# Antibody replacements against a metal-sulfur cluster assembly factor

Our target was a metal-sulfur cluster assembly factor from Bacteroidota, possibly just one domain of it.

Target: MEIAFNDPRYSDKAIVLTALHNVMDPELFVNIIDLGLVFNIEFKGERTIVITMTFSTRACPLSDSIKMGVRNVLSMAFPEYEVDIIVVWEPEWNFTMLTPEGRKLLGLDR

The site was mostly loops, edged by helices, and we began with an antibody Fv.

Starting design: VH: QVQLVQSGAEMKKPGASVKVSCKASGYTSPINVIHWVRQAPGQGLEWMGWINLKSGITNYAQKFQDWVTMTRDTSINTAYMELRLRSDDTAVYYCARLGLLEGQLVLEDWGQGTLVTVSS VL: DIQMTQSPSFLSASVGDRVTITCRASQGISKKLAWYQQKPGKAPKLLIYAASNLERGVPSRFGGSGSGTEFTLTISSLQPEDFATYYCQQVFSYPQTFGPGTKVEIK

This is the structural model for those sequences.
């Protein structure tokens, strides 16, 4: 996921992106940014961050743990903000969504 | 060459526990997740859960949530599955390594299986 | 939970025959389906992932197809070493369930 340089919230979105590197997928043990699970970061209204994201597998019982991780890291970075998480299933997660670091962490860069 | 070698067959009574080991050798993949799957005599395959050997994080099938415990010993690259046995738990218990093939998580390599017989 | 069914449950065929095994999911699973071969007394072996892709070392006589709710495994010319039970598995949603299996026997 990239943030446009002319985005009026560039600095805030960069902080969100950095914070989300601390949220781990528990099955693969790779952060959700390097897995390409985060599709969009939006600042809405006065104090709302909206995260649009997906998961690698549907109905995983550990998906609530990932969402809790997102809320926790963003509450530390933006304590006055409410976090909304929108889960989408299109496009389907696939290996082309991995960052170069994510491919390396999964052994797919060789 | 990944090999998963499991501990030998066990004979137990209902109410006892069994602990099956699964040792990975030749394993160099950064994805270090072991799934457990069982097969009752003459029956199909039943998914039990997984453990990530690096983190120790587990995910159990609901059916087994109160009966199974999965652990690991990272120093010897070994997964363990411990099950509190009931009379209908006679089965071959397999471990299998998670692989990521074209963005799909699949059970790529399997251990030889461990027969656990439960008889009164 | 997504239920998986297979047909036929058993089939008897001669060496050289074309064999087709069907797997059906209770809801759409895209192409998130794997096929496994299990010979008597042995562990399952991955044959096909993503509905149609052959695992490394799998002979080209094996083929998979399908998407959504209906999938097939085809053996274009059955060989003596293909005696086995074949299982499908959906990997779309937890729990990642297996089909009940199709046992292939030689006539």
């Amino acid at each position: 996921m990239e943030i446009a340089f002319n985005d009026p919230r560039y600095s805030d979105k960069a902080i969100v992106l950095t914070a989300l590197h601390n949220v781990m997928d528990p099955e693969l043990f790779v952060n959700i940014i390097d897995l390409g699970l985060v599709f969009n970061i939006e600042f809405k209204g006065e104090r709302t961050i909206v995260i649009t994201m997906t998961f690698s597998t549907r109905a995983c019982p550990l998906s609530d743990s990932i969402k809790m991780g997102v809320r926790n890291v963003l509450s530390m970075a933006f304590p006055e903000y409410e976090v909304d998480i929108i889960v989408v299933w299109e496009p389907e997660w696939n290996f082309t969504m991995l960052t170069p670091e994510g491919r390396k962490l999964l052994g797919l860069d060789r | 060459q990944v090999q998963l070698v499991q501990s030998g067959a066990e004979m137990k009574k209902p109410g006892a526990s069994v602990k099956v080991s699964c040792k990975a050798s030749g394993y160099t993949s950064p994805i270090n997740v072991i799934h457990w799957v069982r097969q009752a005599p003459g029956q199909g395959l039943e998914w039990m859960g997984w453990i990530n050997l690096k983190s120790g994080i587990t995910n159990y099938a609901q059916k087994f949530q109160d009966w199974v415990t999965m652990t690991r010993d990272t120093s010897i690259n070994t997964a363990y599955m411990e099950l509190r046995l009931r009379s209908d738990d006679t089965a071959v218990y397999y471990c299998a390594r998670l692989g990521l093939l074209e963005g799909q998580l699949v059970l790529e390599d399997w251990g030889q299986g461990t027969l656990v017989t439960v008889s009164s | 939970d997504i239920q998986m069914t297979q047909s036929p449950s058993f089939l008897s065929a001669s060496v050289g025959d074309r064999v087709t095994i069907t797997c059906r999911a209770s809801q759409g699973i895209s192409k998130k389906l794997a096929w496994y071969q299990q010979k008597p007394g042995k562990a399952p072996k991955l044959l096909i992932y993503a509905a149609s892709n052959l695992e490394r070392g799998v002979p080209s006589r094996f083929g998979g197809s399908g998407s959504g709710t209906e999938f097939t495994l085809t053996i274009s010319s059955l060989q003596p070493e293909d005696f086995a039970t074949y299982y499908c598995q959906q990997v779309f949603s937890y729990p990642q369930t297996f089909g009940p299996g199709t046992k292939v026997e030689i006539k």

Numbering ran sequentially along each chain. VH covered target Pro26, Glu27, Phe29 and the stretch around Leu106, while VL lay along target Thr57 to Cys60. Every structure and outcome here was computed, not measured.

## Trial 1

We began with VL p.Phe92Tyr, where the phenylalanine packed against target Arg58 and shared a backbone hydrogen bond with it. Predicted affinity was essentially unchanged, so we kept the starting design. Tyrosine added another hydrogen bond to Arg58, perhaps merely displacing water.

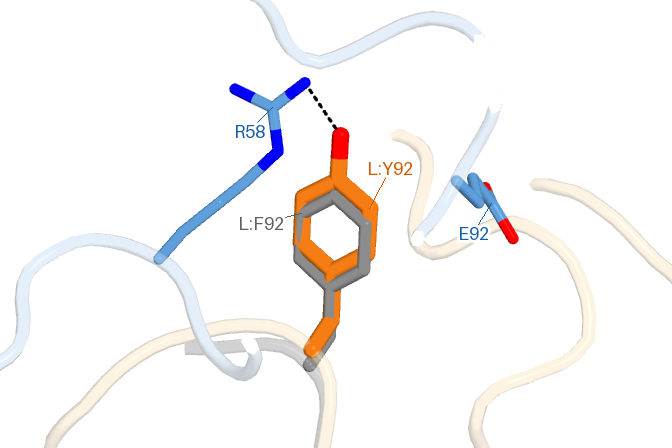
VL p.Phe92Tyr near target Arg58 and Glu92, with the old side chain gray, the new one orange and the target blue. Here and below, any dashes link polar atoms that lie close in one sampled model; the text goes by what most predictions agree on, which may be fewer bonds.

## Trial 2

Next came VH p.Pro30Thr in CDR-H1, where proline rested on target Leu105, Leu106 and Gly107. The computed effect was neutral, and we set it aside. Threonine only grazed the last two, suggesting that proline's packing mattered little.

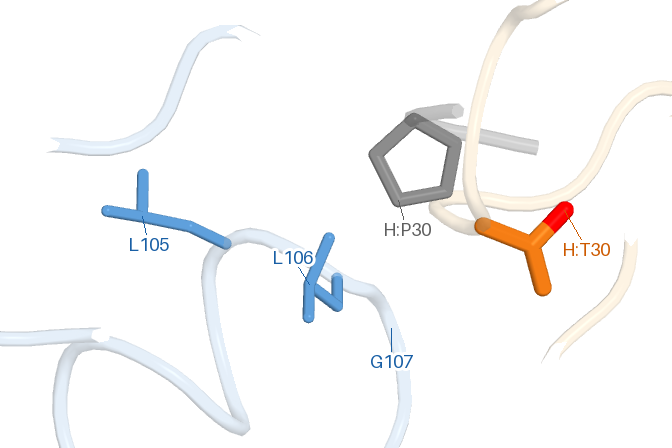
VH p.Pro30Thr beside target Leu105, Leu106 and Gly107.

## Trial 3

This trial combined VH p.Pro30Arg/p.Gly103Ser/p.Leu105Phe with VL p.Phe92Tyr. In CDR-H3, Gly103 had brushed target Trp93 and Phe95, and Leu105 had skimmed target Glu27, Leu28, Ser56 and Thr57. Predicted affinity was higher, and this became the working design.

VH Phe105 packed against target Leu28 and Trp93, and VH Ser103 hydrogen-bonded to the target Phe95 backbone. VH Arg30 made little contact, while VL Tyr92 behaved as before. A fuller CDR-H3 surface plausibly helped, but this trial could not apportion credit.

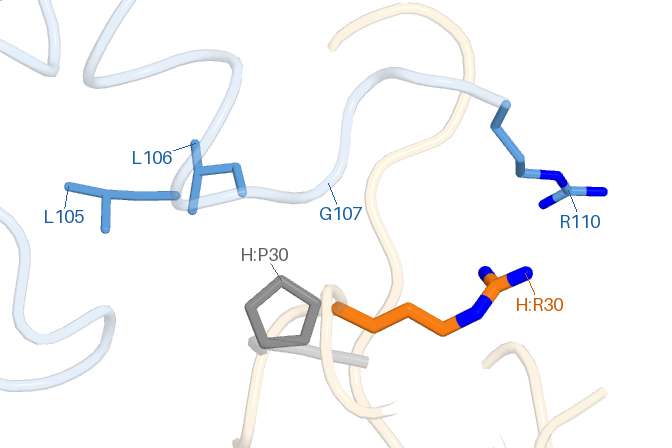
VH p.Pro30Arg near target Leu105, Leu106, Gly107 and Arg110.

## Trial 4

VH p.Glu108Leu changed a CDR-H3 glutamate that had no steady target contact. It was predicted to boost binding, and we kept it. Leucine packed against target Asp109, which also gained a salt bridge from VH Arg97 and hydrogen bonds from the VH Leu100 backbone. Removing a negative charge probably let this acidic residue approach.

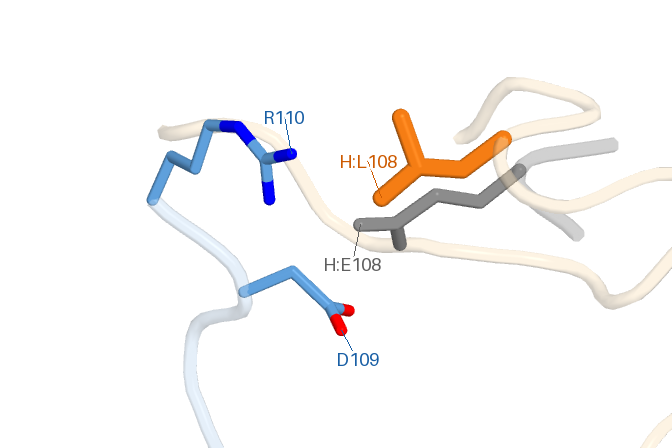
VH p.Glu108Leu with target Asp109 and Arg110.

## Trial 5

VL p.Arg56Tyr addressed a CDR-L2 arginine lying against target Arg110, positive beside positive. Predicted affinity hardly moved, so arginine stayed. Tyrosine preserved the packing without the charge, suggesting that repulsion at the target's tail cost little.

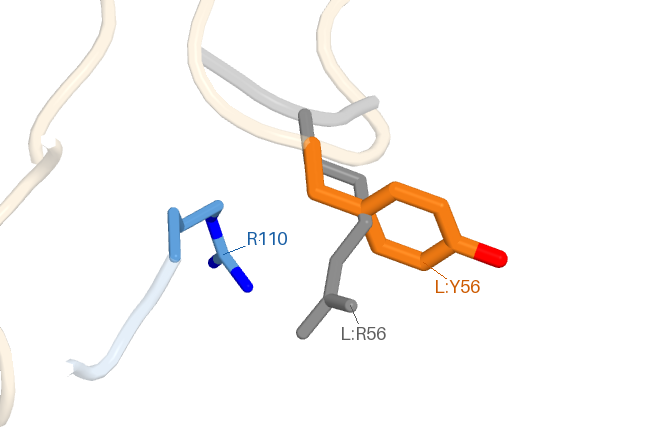
VL p.Arg56Tyr next to target Arg110.

## Trial 6

We then tried VH p.Ile31Lys/p.Leu98Phe/p.Leu108Tyr. Ile31 had packed against target Leu106, Leu98 had grazed target Glu27 and Leu28, and Leu108 had rested on target Asp109. Predicted affinity was far lower, and we dropped the set.

VH Lys31 met target Gly107 instead, and VH Phe98 only brushed Glu27. VH Tyr108 hydrogen-bonded to Asp109, but VH Leu100 and Leu101 lost their hold on it. That disruption may have mattered, though no single replacement could be blamed.

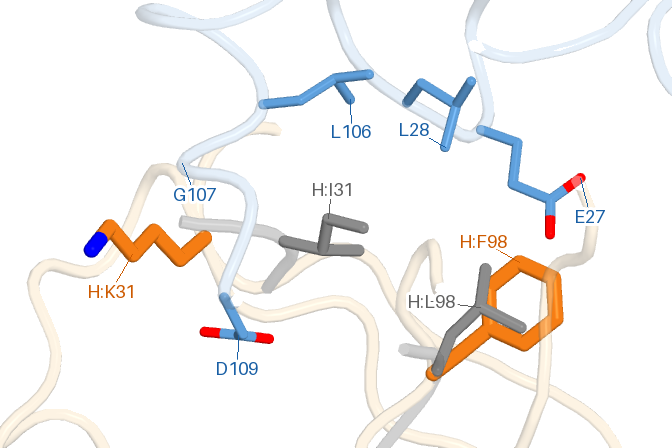
VH p.Ile31Lys/p.Leu98Phe among target Glu27, Leu28, Leu106, Gly107 and Asp109.

## Trial 7

In CDR-L3, VL p.Gln96Arg replaced a glutamine that scarcely reached target Thr57. The change was computed to be favorable and joined the working design. Arginine hydrogen-bonded to Thr57 and formed a salt bridge with target Glu27. Its length and charge likely suited this acid at the heart of the site.

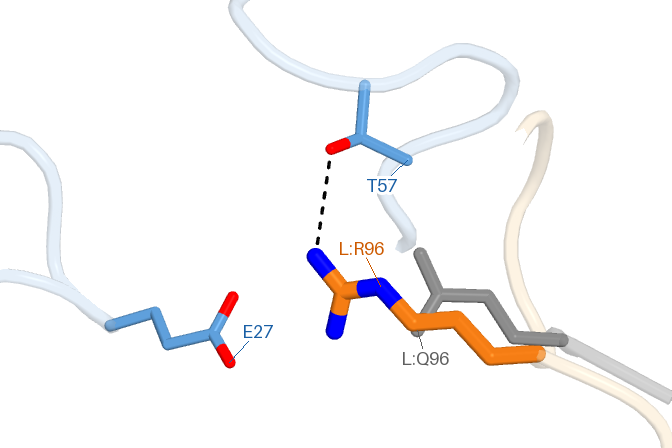
VL p.Gln96Arg with target Glu27 and Thr57.

## Trial 8

Here we paired VH p.Val33Asn/p.Trp50His with VL p.Ser93Leu. Val33 had grazed target Glu27, Trp50 had covered target Glu27 and Leu62, and Ser93 had hydrogen-bonded to the target Arg58 backbone. The combination was predicted to diminish binding sharply and was discarded.

VH Asn33 bonded to the Glu27 backbone, but the smaller VH His50 lost Leu62. VL Leu93 packed on target Arg58 and Ala59 without serine's bond, and neighboring VL Tyr94 lost its backbone bond to Arg58. Those losses probably outweighed the gains.

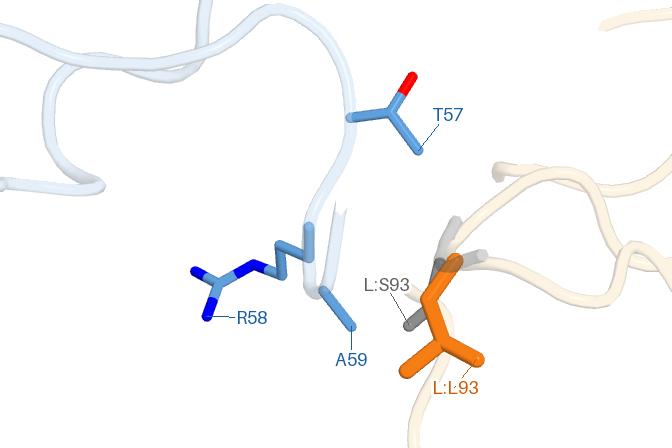
VL p.Ser93Leu along target Thr57, Arg58 and Ala59.

## Trial 9

VL p.Lys32Arg altered a CDR-L1 lysine then in faint contact with target Glu92. Predicted affinity stayed about level, and we retained lysine. Arginine made a salt bridge with Glu92 and a hydrogen bond to the target Trp93 backbone, so the contacts left this result unexplained.

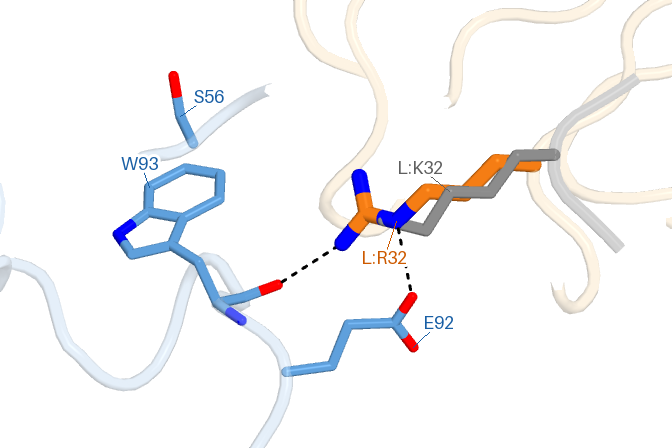
VL p.Lys32Arg near target Ser56, Glu92 and Trp93.

## Trial 10

With VH p.Leu98Met, we returned to the leucine grazing target Glu27 and Leu28. Predicted affinity was higher, and methionine was carried forward. It packed against Glu27, while VH Leu100 traded target Trp93 and Leu108 for Leu28. An unbranched, flexible side chain may have fitted this space more easily.

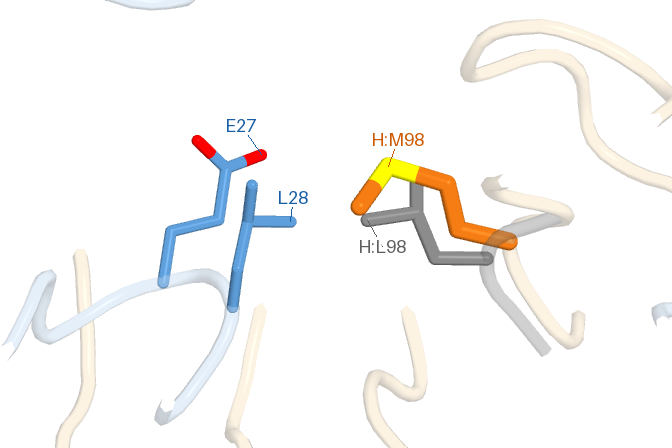
VH p.Leu98Met beside target Glu27 and Leu28.

## Trial 11

Next were VH p.Asn52Arg/p.Asn59Tyr/p.Ser103Lys and VL p.Ser93Ile. Asn52 had hydrogen-bonded to the target Glu27 backbone, Asn59 had brushed target Leu62, Ser103 was now bonded to target Asp109, and Ser93 lay against target Arg58.

The set was computed to be strongly unfavorable, and we rejected it. No reliable pose emerged, leaving no new contacts to read. Every side chain had grown, so crowding was one possible cause.

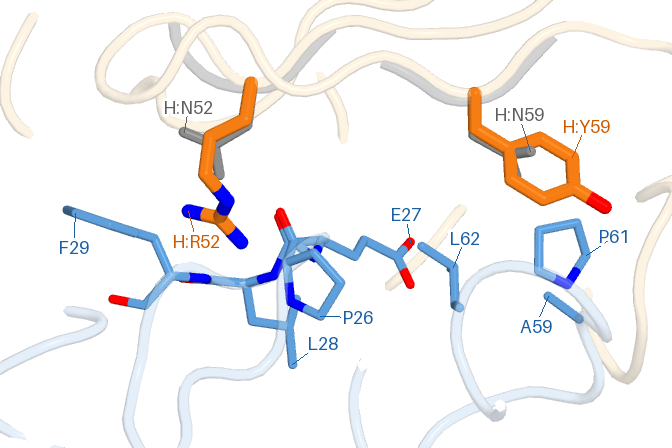
VH p.Asn52Arg/p.Asn59Tyr laid onto the earlier design's pose, near target Pro26 to Phe29, Ala59, Pro61 and Leu62.

## Trial 12

VL p.Tyr94Arg replaced a tyrosine that hydrogen-bonded to target Glu27, packed against it and Thr57, and paired backbones with target Arg58. Predicted affinity was much lower, so tyrosine stayed. The variant could not be placed with confidence. The ring and hydroxyl apparently tied two target loops together in a way that positive charge could not.

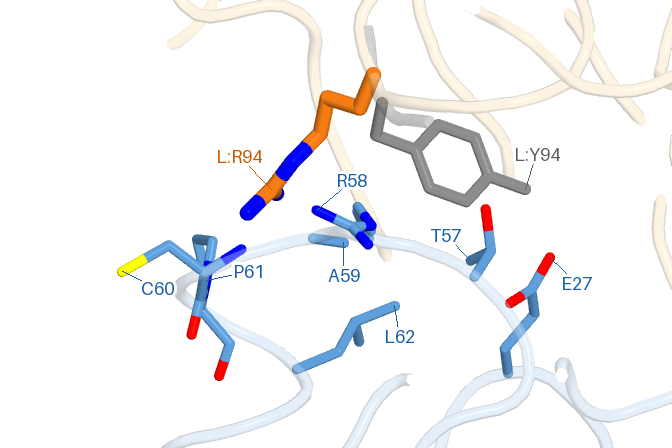
VL p.Tyr94Arg laid onto the earlier design's pose, near target Glu27 and Thr57 to Leu62.

## Trial 13

VH p.Leu108Glu restored the original residue where leucine packed on target Asp109. This was predicted to diminish binding, and we kept leucine. Glutamate found no steady partner, the pose shifted, and VH Arg97 lost its bond to the Asp109 backbone. As in trial 4, charge repulsion seemed a likely explanation.

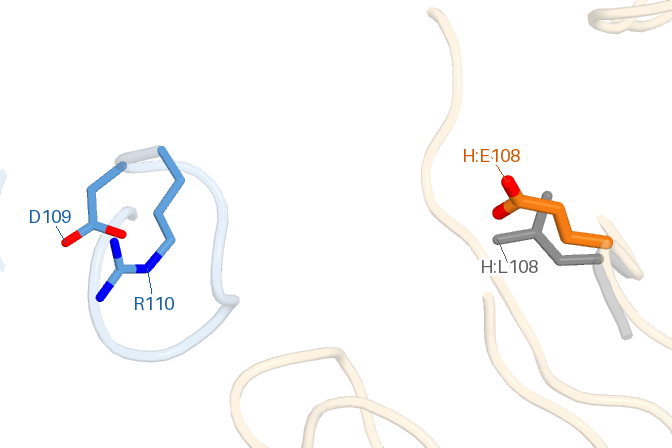
VH p.Leu108Glu with target Asp109 and Arg110.

## Trial 14

VH p.Glu102Asp shortened a CDR-H3 residue that packed along target Leu108 to Arg110 and hydrogen-bonded to that backbone. Predicted affinity was far lower, so glutamate remained. Aspartate kept nearly the same contacts, including the like-charge approach to Asp109, and they did not explain so large a loss.

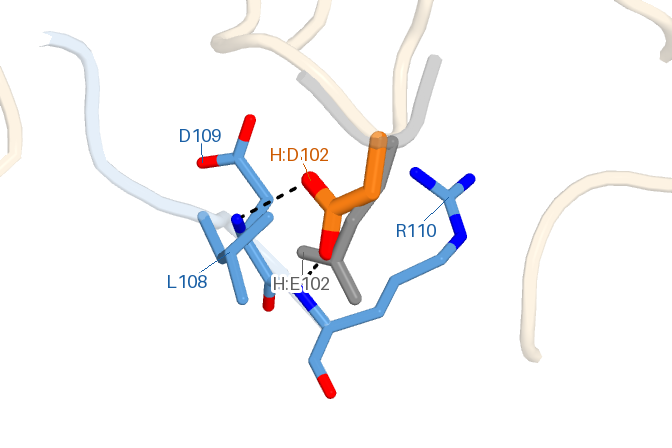
VH p.Glu102Asp along target Leu108, Asp109 and Arg110.

## Trial 15

We combined VH p.Gly99Ala/p.Gln104Asn with VL p.Lys32Arg. Gly99 had grazed target Asp109, Gln104 had packed on target Phe95, and Lys32 now formed a salt bridge with target Glu92. The trio was computed to be favorable and became the working design.

VH Ala99 still just brushed Asp109, VH Asn104 had no steady contact, and VL Arg32 added a bond to the target Trp93 backbone. Elsewhere, VH Ile31 engaged target Leu106 and VH Arg97 regained its Asp109 salt bridge. Since Arg32 alone had been neutral earlier, a reshaped CDR-H3 may have contributed, but no replacement was isolated.

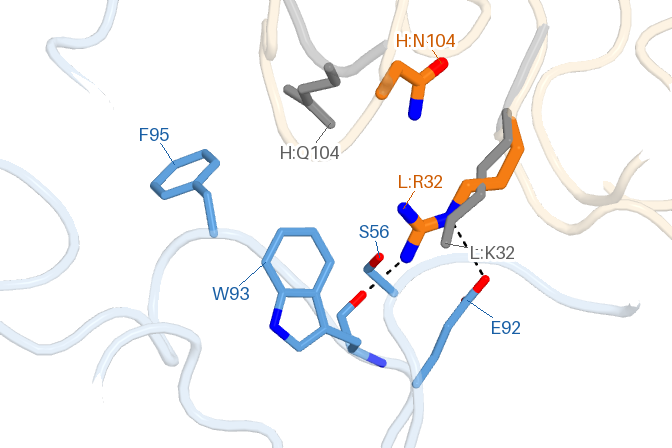
VL p.Lys32Arg and VH p.Gln104Asn near target Ser56, Glu92, Trp93 and Phe95.

## Trial 16

VH p.Phe105Leu reverted the ring that packed against target Leu28, Ser56 and Trp93. Predicted affinity was lower, and phenylalanine stayed. Leucine lost Trp93 and only skimmed its other neighbors, suggesting that this hollow needed aromatic bulk.

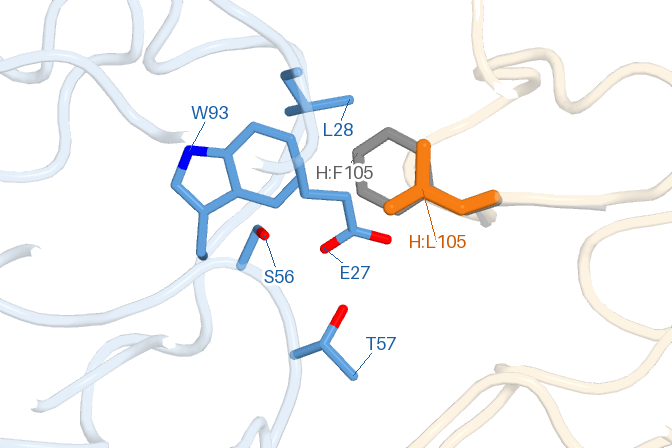
VH p.Phe105Leu among target Glu27, Leu28, Ser56, Thr57 and Trp93.

## What the target wanted

The best design came from trial 15, with a confidently modelled interface and far higher predicted affinity than the start.

Final design: VH: QVQLVQSGAEMKKPGASVKVSCKASGYTSRINVIHWVRQAPGQGLEWMGWINLKSGITNYAQKFQDWVTMTRDTSINTAYMELRLRSDDTAVYYCARMALLESNFVLLDWGQGTLVTVSS VL: DIQMTQSPSFLSASVGDRVTITCRASQGISKRLAWYQQKPGKAPKLLIYAASNLERGVPSRFGGSGSGTEFTLTISSLQPEDFATYYCQQVYSYPRTFGPGTKVEIK

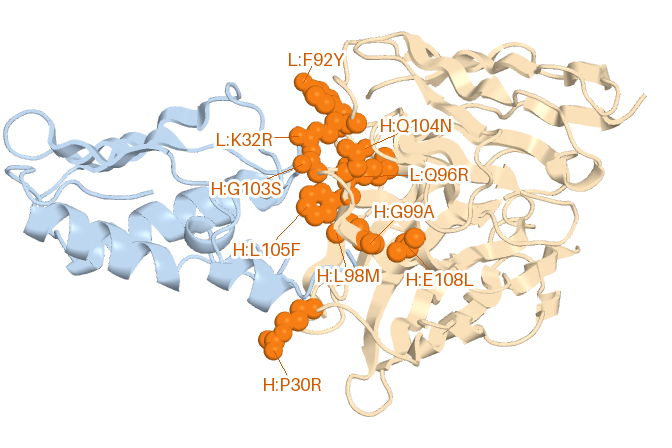
The final complex, with the target pale blue, the binder pale orange and side chains differing from the start as orange spheres.

Around target Glu27, the predictions favored tyrosine at VL 94, flexible methionine at VH 98 and positively charged arginine at VL 96. They also favored an aromatic ring at VH 105 against target Leu28 and Trp93, and uncharged leucine at VH 108 near target Asp109. Neither VL Arg96 nor VH Leu108 showed a steady contact in the final model, so their roles remained inferences. VH Trp50 and Asn52 also held Glu27, and VL Ser93 lay against target Arg58, but these were changed only in groups.

The predictions argued against arginine at VL 94, aspartate for glutamate at VH 102, an acid at VH 108 and shrinking VH 105 to leucine. Extra polar contacts to target Arg58 or Glu92 offered little computed benefit on their own.